# Shaping a minibinder against an immunity protein

Our target is an Immunity protein 63 domain-containing protein from Pseudomonadota: MKIKESDGTIIKVFAIYWFGNETYFYGLPKNYGGLLAYRASQVSIIDPEISFNAIYFENNAKSIQHWALIKEKLLDDILERDDVAYNRFVEILKAEGQIEPDFY

We start from this 90-residue helical minibinder: SMSALDFLRLLREKLEKFIASGDPADAKEVKKLLRGRTKEVRSEIEKGNSAFFNEQGILGLVKMFFYQGDFEEALEYAREVEAELAAEAQ

Predicted complex (target, then binder):
């Protein structure tokens, strides 16, 4: 899945969260070292396809997440800017062909 | 352990204090609170308490905003969840 910011930057998305009346895309920007939340109201969806194996949650907060964020328990550590968890997630994404082999 | 509603009330208070002060010590208190609750939620999920998956999602979004420097968004979201949980407790 890909979104585009107002400045034309294209971001690959690996989680979607629904809270209240807003949708949040968890995108993987270049040169950041983590995931960022993007409001659906502030970006354009340029590729709506969910091309990764995903896990669905339907509790108070509904989400679809890349499987590794949940099954390898990477999400919390990535959000806290832990480099080991981030590098592991990037390694998995490269192995799946979700991102380019030289991604940073 | 603290309920999800009691935690959100404490988190909101700490966020409000940090936003008002701009003091790095207050930001450190917010980080400590978030990290401590994250460990607690992870432990409960590992014990098979699936009710904590919802709180994991809530914490995830607060942490995302806070760590990316969107402190007002973190507070706005924390307030919305607090109000929602308070209404459910009625």
């Amino acid at each position: 899945m890909k979104i585009k910011e107002s400045d034309g930057t294209i971001i690959k998305v690996f989680a979607i969260y629904w809270f209240g009346n807003e949708t949040y895309f968890y995108g993987l920007p270049k040169n950041y070292g983590g995931l960022l939340a993007y409001r659906a109201s502030q970006v354009s969806i340029i590729d709506p396809e969910i091309s990764f194996n995903a896990i669905y949650f339907e509790n108070n907060a509904k989400s679809i997440q890349h499987w590794a964020l949940i099954k390898e328990k990477l999400l919390d550590d990535i959000l806290e800017r832990d480099d080991v968890a981030y590098n592991r997630f990037v390694e998995i994404l490269k192995a799946e062909g979700q991102i380019e082999p030289d991604f940073y | 352990s603290m309920s999800a509603l009691d935690f959100l009330r404490l988190l909101r208070e700490k966020l409000e204090k940090f936003i008002a002060s701009g003091d790095p010590a207050d930001a450190k208190e917010v980080k400590k609170l978030l990290r401590g609750r994250t460990k607690e939620v992870r432990s409960e999920i590992e014990k098979g308490n699936s009710a904590f998956f919802n709180e994991q999602g809530i914490l995830g979004l607060v942490k995302m905003f806070f760590y990316q420097g969107d402190f007002e968004e973190a507070l706005e979201y924390a307030r919305e969840v607090e109000a929602e949980l308070a209404a459910e407790a009625q």

The site on the target has two sides. Its strands present a largely hydrophobic surface, including Phe19, Tyr24, Tyr26, Leu36 and Ala37, with Asn59 and Asn60 in a nearby loop. Its helical side carries Leu79 among the acidic Asp76, Asp77 and Glu80.

Every structure and binding outcome here comes from calculation, not experiment. Each candidate makes one replacement in the parent sequence, our best binder so far, and a replacement is carried forward only when I say so.

## 1. Glutamine 68 to valine

Gln68, on the binder's third helix, rests against target Leu36 and hydrogen-bonds to the backbone of Ala37. Valine is predicted to diminish binding sharply. No reliable complex emerges, possibly because valine's side chain cannot make that bond.

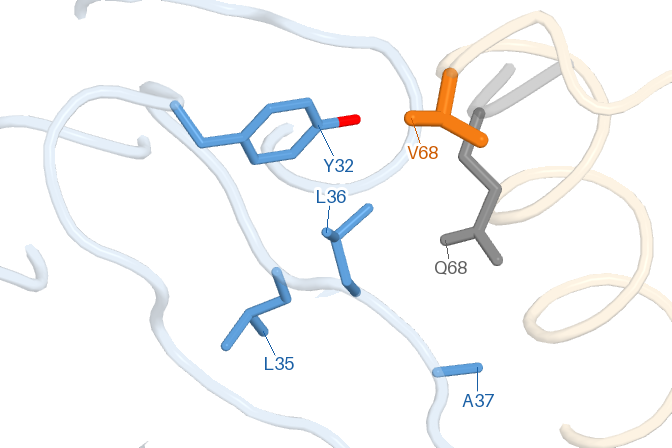
Glutamine 68 (gray) to valine (orange), with target Leu36 and Ala37 in blue. The close-ups each come from a single predicted structure, whose polar contacts are dashed; the text follows the consensus of the predictions, so the two can differ.

## 2. Tyrosine 67 to valine

Next door, binder Tyr67 lies against target Glu80. The valine candidate underperforms in silico. Its placement is uncertain, but a short, branched side chain probably covers less surface than the ring.

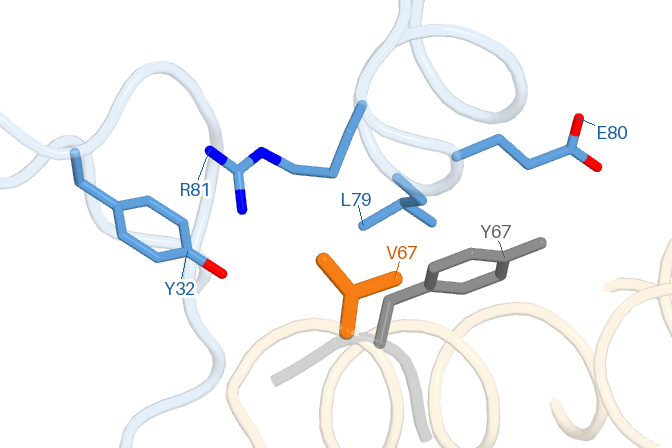
Tyrosine 67 to valine, with target Leu79, Glu80 and Arg81.

## 3. Methionine 64 to tryptophan

Binder Met64, also on helix 3, nestles among target Tyr26, Leu35, Leu36, Ala37 and Leu79. The calculation disfavors tryptophan and finds no convincing arrangement. The rigid double ring may be too bulky here.

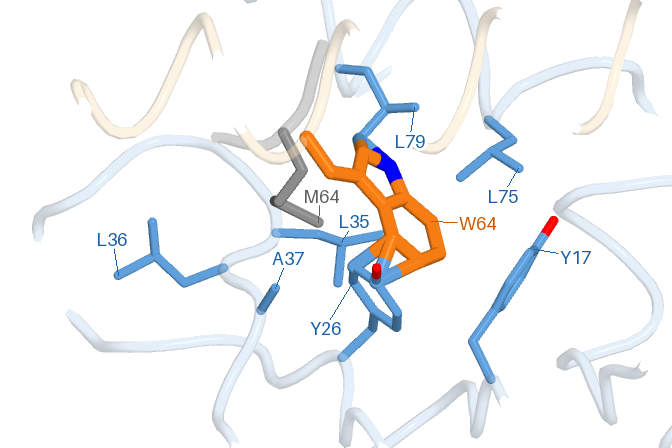
Methionine 64 to tryptophan, amid target Tyr26, Leu36, Ala37 and Leu79.

## 4. Lysine 63 to asparagine

On the same helix, binder Lys63 forms salt bridges with target Asp76 and Glu80 and touches Leu79. Asparagine is inferior by the score, leaving the docking unresolved. Short and neutral, it presumably cannot substitute for those charge pairs.

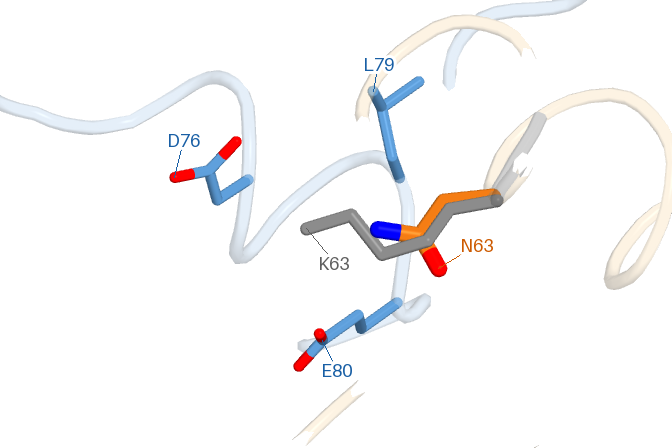
Lysine 63 to asparagine, with target Asp76, Leu79 and Glu80.

## 5. Methionine 64 to histidine

Now try histidine where binder Met64 meets the hydrophobic patch around target Tyr26 and Leu79. The predicted loss is large. We have no dependable geometry, though burying a polar ring there is probably costly.

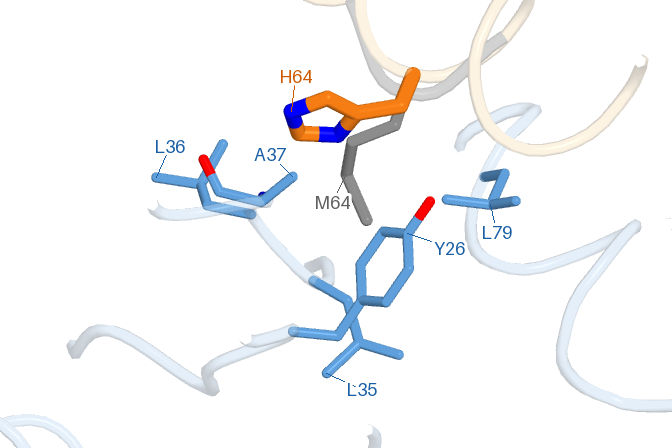
Methionine 64 to histidine, amid target Tyr26, Ala37 and Leu79.

## 6. Glutamate 84 to glutamine

Glu84, on the binder's fourth helix, has no lasting contact with the target. Glutamine leaves predicted binding essentially unchanged. It grazes target Phe19, and binder Thr38 gains a hydrogen bond to target Glu80. Position 84 seems peripheral.

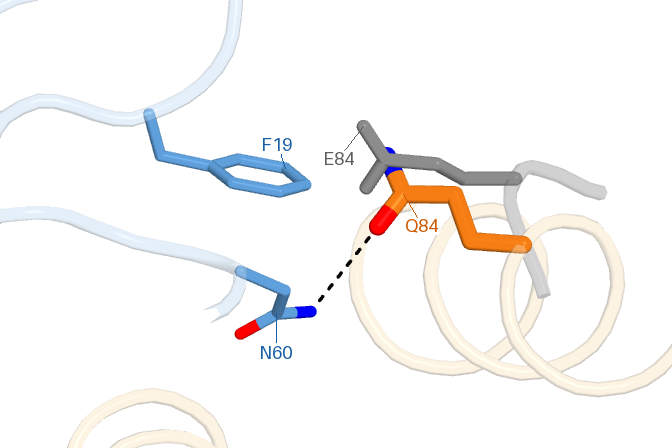
Glutamate 84 to glutamine, with target Phe19 and Asn60.

## 7. Arginine 42 to alanine

From helix 2, binder Arg42 makes a salt bridge with target Asp77. Alanine performs about as well in silico. It makes no persistent contact, suggesting that this bridge adds little, as is common for charge pairs exposed to water.

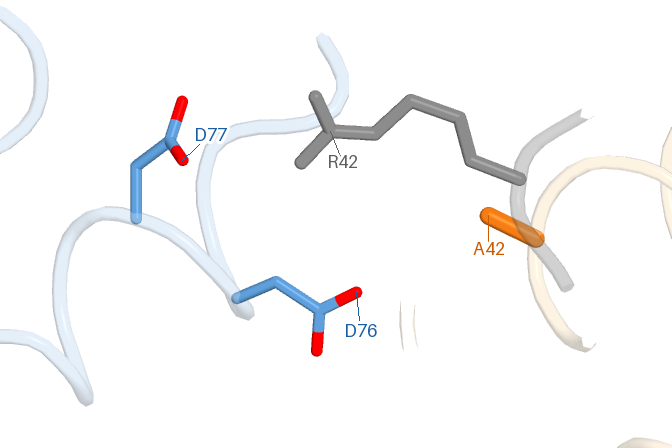
Arginine 42 to alanine, beside target Asp76 and Asp77.

## 8. Lysine 63 to valine

What about valine where binder Lys63 pairs with target Asp76 and Glu80? It is strongly disfavored by the calculation, and the binder cannot be placed with confidence. As with asparagine, the missing positive charge is a likely cause.

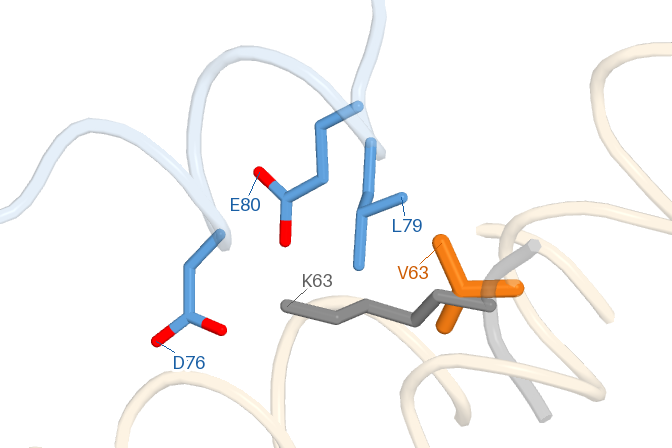
Lysine 63 to valine, with target Asp76, Leu79 and Glu80.

## 9. Phenylalanine 53 to glutamine

Early in helix 3, binder Phe53 leans on target Phe57. Glutamine is predicted to boost binding greatly, and this candidate becomes the parent sequence.

Gln53 only brushes target Asn59 and Asn60. Elsewhere, binder Asn54 gains a hydrogen bond to target Asn60, and binder Arg35 and Tyr67 settle against target Glu80 and Leu79, respectively. Binder Leu61 lets go of target Tyr24. A polar residue may suit this loop better, allowing the whole binder to seat more comfortably.

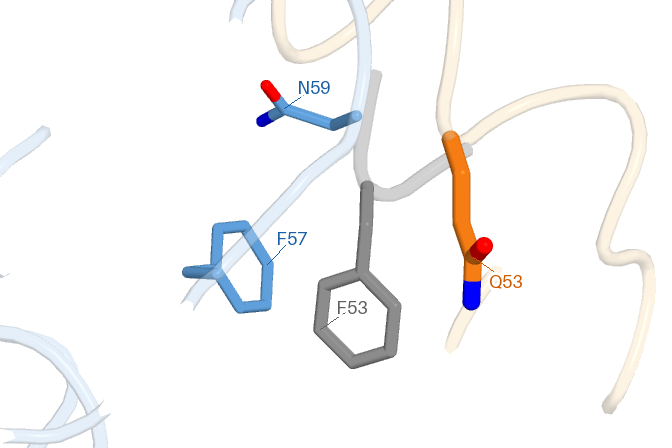
Phenylalanine 53 to glutamine, near target Phe57 and Asn59.

## 10. Glutamine 68 to tyrosine

Binder Gln68 now touches target Leu36 and Ala37, still bonding to the latter's backbone. Tyrosine underperforms badly in silico.

It contacts target Tyr32 and Leu36, with a backbone hydrogen bond to Tyr32, but the Ala37 bond disappears. The binder shifts, forming other contacts while giving up those gained with Gln53. Accommodating the ring seems to cost more than it returns.

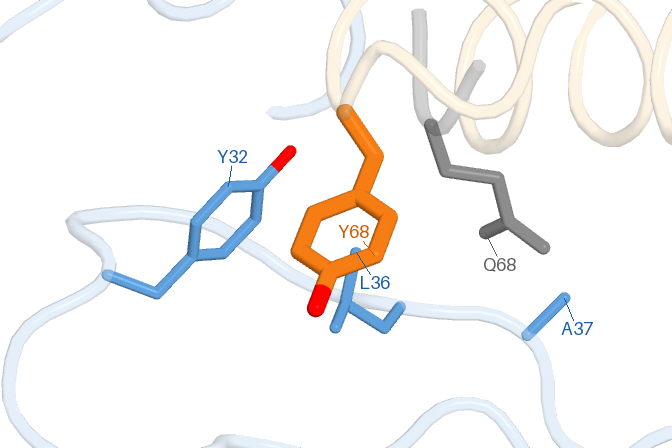
Glutamine 68 to tyrosine, with target Tyr32, Leu36 and Ala37.

## 11. Methionine 64 to leucine

In this parent sequence, binder Met64 sits against target Tyr24, Tyr26 and Ala37. Leucine brings a large predicted loss.

It touches the same residues methionine did in the starting design, so local contacts hardly explain the result. Contacts rearrange elsewhere, and binder Asn54 trades its hydrogen bond with target Asn60 for one to the backbone of Ala61. Perhaps branching disturbs how the helix sits.

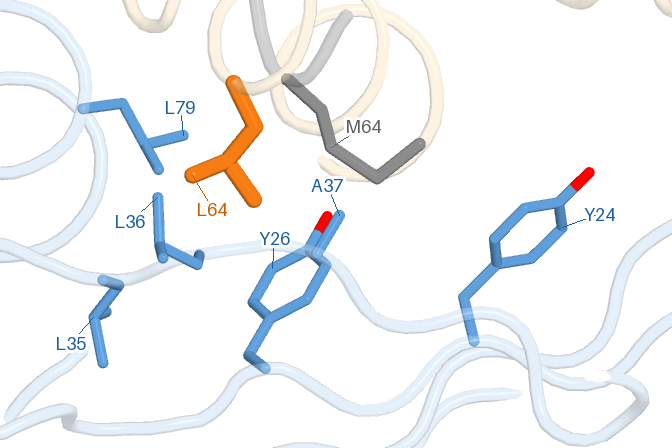
Methionine 64 to leucine, amid target Tyr24, Tyr26, Ala37 and Leu79.

## 12. Lysine 63 to histidine

Binder Lys63 still bridges target Asp76 and Glu80. With histidine, the candidate is far inferior by the score and yields no trustworthy complex. Shorter and mostly uncharged at neutral pH, histidine probably cannot engage both acids.

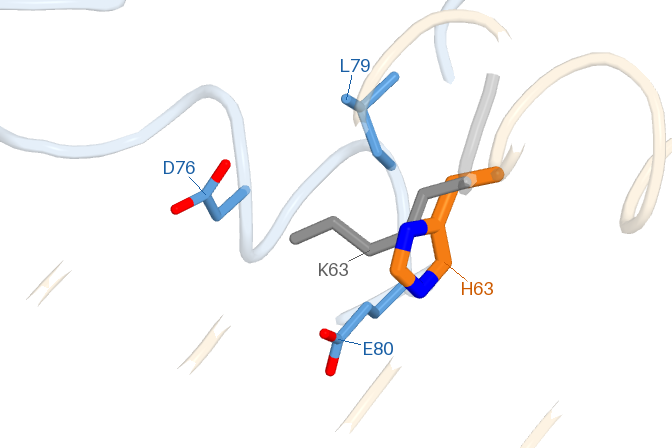
Lysine 63 to histidine, with target Asp76, Leu79 and Glu80.

## 13. Glycine 60 to arginine

Binder Gly60, in helix 3, makes only glancing contact with target Tyr26 and Leu79. Arginine outperforms it by a wide margin in silico and joins the parent sequence.

Arg60 lies along target Leu75, Asp76 and Leu79 and forms a salt bridge with Asp76. Its hydrocarbon stem likely fills unused space while its charged tip meets the acid. Replacing glycine may also steady the helix.

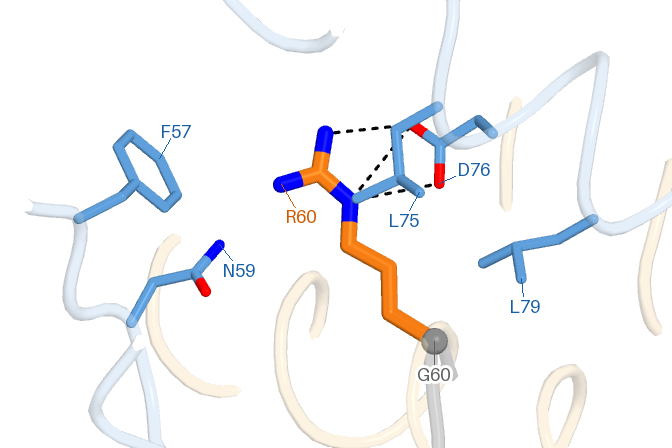
Glycine 60 to arginine, with target Leu75, Asp76 and Leu79.

## 14. Tyrosine 67 to isoleucine

Binder Tyr67 now spans target Leu79, Glu80 and Arg81. Isoleucine is predicted to diminish binding. It retains only Arg81, and binder Lys63 loses touch with target Leu79. The reduced packing apparently outweighs a salt bridge gained between binder Arg35 and target Glu80.

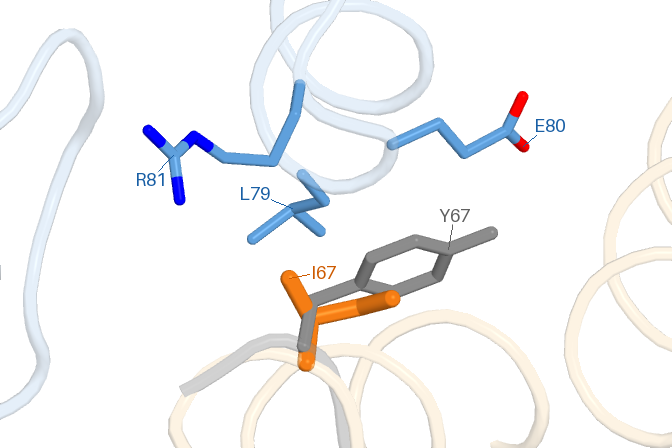
Tyrosine 67 to isoleucine, beside target Leu79, Glu80 and Arg81.

## 15. Asparagine 54 to aspartate

On helix 3, binder Asn54 hydrogen-bonds to target Asn60. The calculation has no real preference between it and aspartate, so asparagine stays. Asp54 merely skims target Asn59 and Asn60, which suggests that the bond is dispensable in this parent sequence.

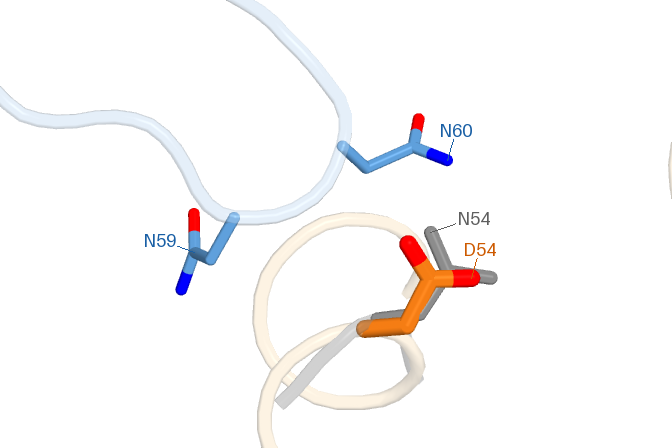
Asparagine 54 to aspartate, near target Asn59 and Asn60.

## 16. Glutamine 68 to asparagine

Here we shorten binder Gln68, which contacts target Leu36 and bonds to the Ala37 backbone. Predicted binding holds about level, and we keep glutamine.

Asn68 loses Leu36 but preserves the Ala37 bond, while binder Leu61 and Tyr67 add contacts with target Asn60 and Arg81, respectively. Set beside valine and tyrosine, this points to the amide's hydrogen bond as the feature that matters.

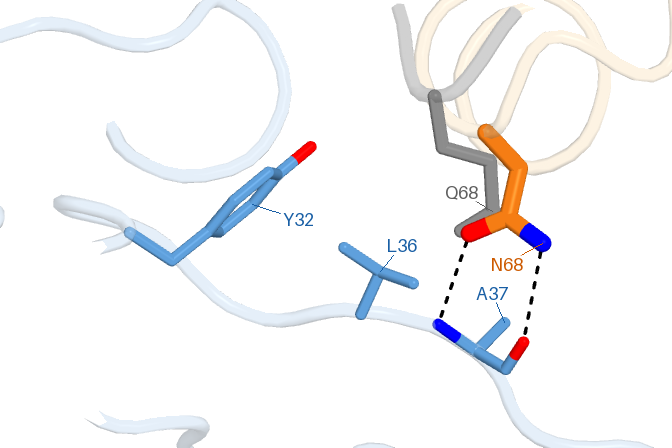
Glutamine 68 to asparagine, with target Tyr32, Leu36 and Ala37.

## 17. Tyrosine 67 to leucine

Leucine takes the place of binder Tyr67, which covers target Leu79, Glu80 and Arg81. The calculation heavily disfavors it. Leu67 scarcely reaches Leu79 and Glu80, and binder Lys63 again parts from target Leu79. All the aliphatic replacements seem to lack the ring's reach.

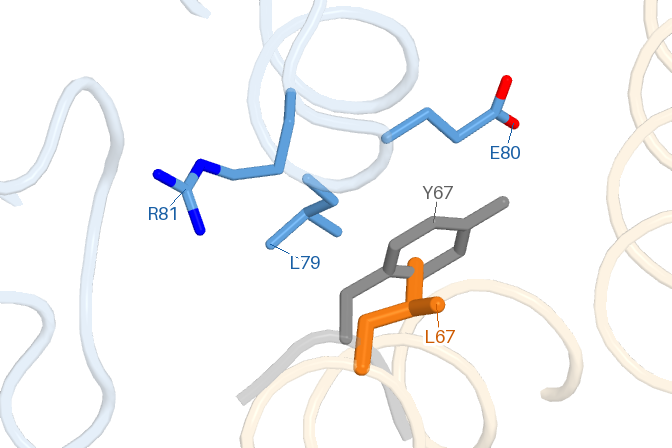
Tyrosine 67 to leucine, beside target Leu79, Glu80 and Arg81.

## What this target wants

Our best design combines phenylalanine 53 to glutamine with glycine 60 to arginine. It far outperforms the start in silico, with a confidently modelled interface: SMSALDFLRLLREKLEKFIASGDPADAKEVKKLLRGRTKEVRSEIEKGNSAFQNEQGILRLVKMFFYQGDFEEALEYAREVEAELAAEAQ

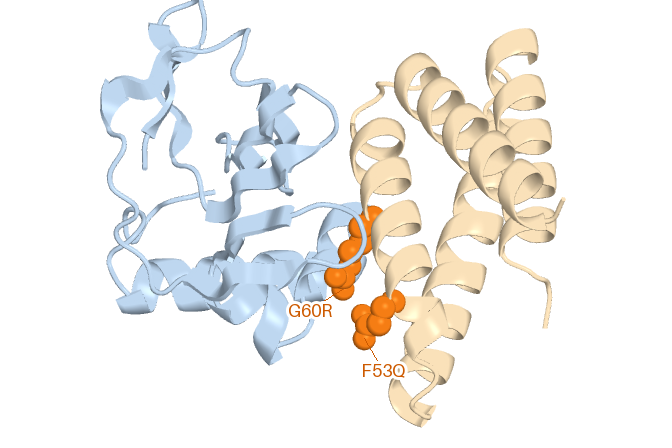
The final complex, with the target pale blue, the binder pale orange, and binder Gln53 and Arg60 as orange spheres.

The predictions favor an interface carried by the binder's third helix. They prefer long, positive side chains at 60 and 63, facing the acidic patch of target Asp76 and Glu80. They also favor flexible methionine at 64 against target Tyr26, tyrosine at 67 across target Leu79 to Arg81, and an amide at 68 for the target's Ala37 backbone. At binder position 53, polar glutamine is preferred to phenylalanine.

Binder positions 42, 54 and 84 each tolerate the one replacement tried. What the predictions tell us to avoid is removing the charge at 63, putting rings or branches at 64, trading the ring at 67 for an aliphatic group, or giving up the amide at 68.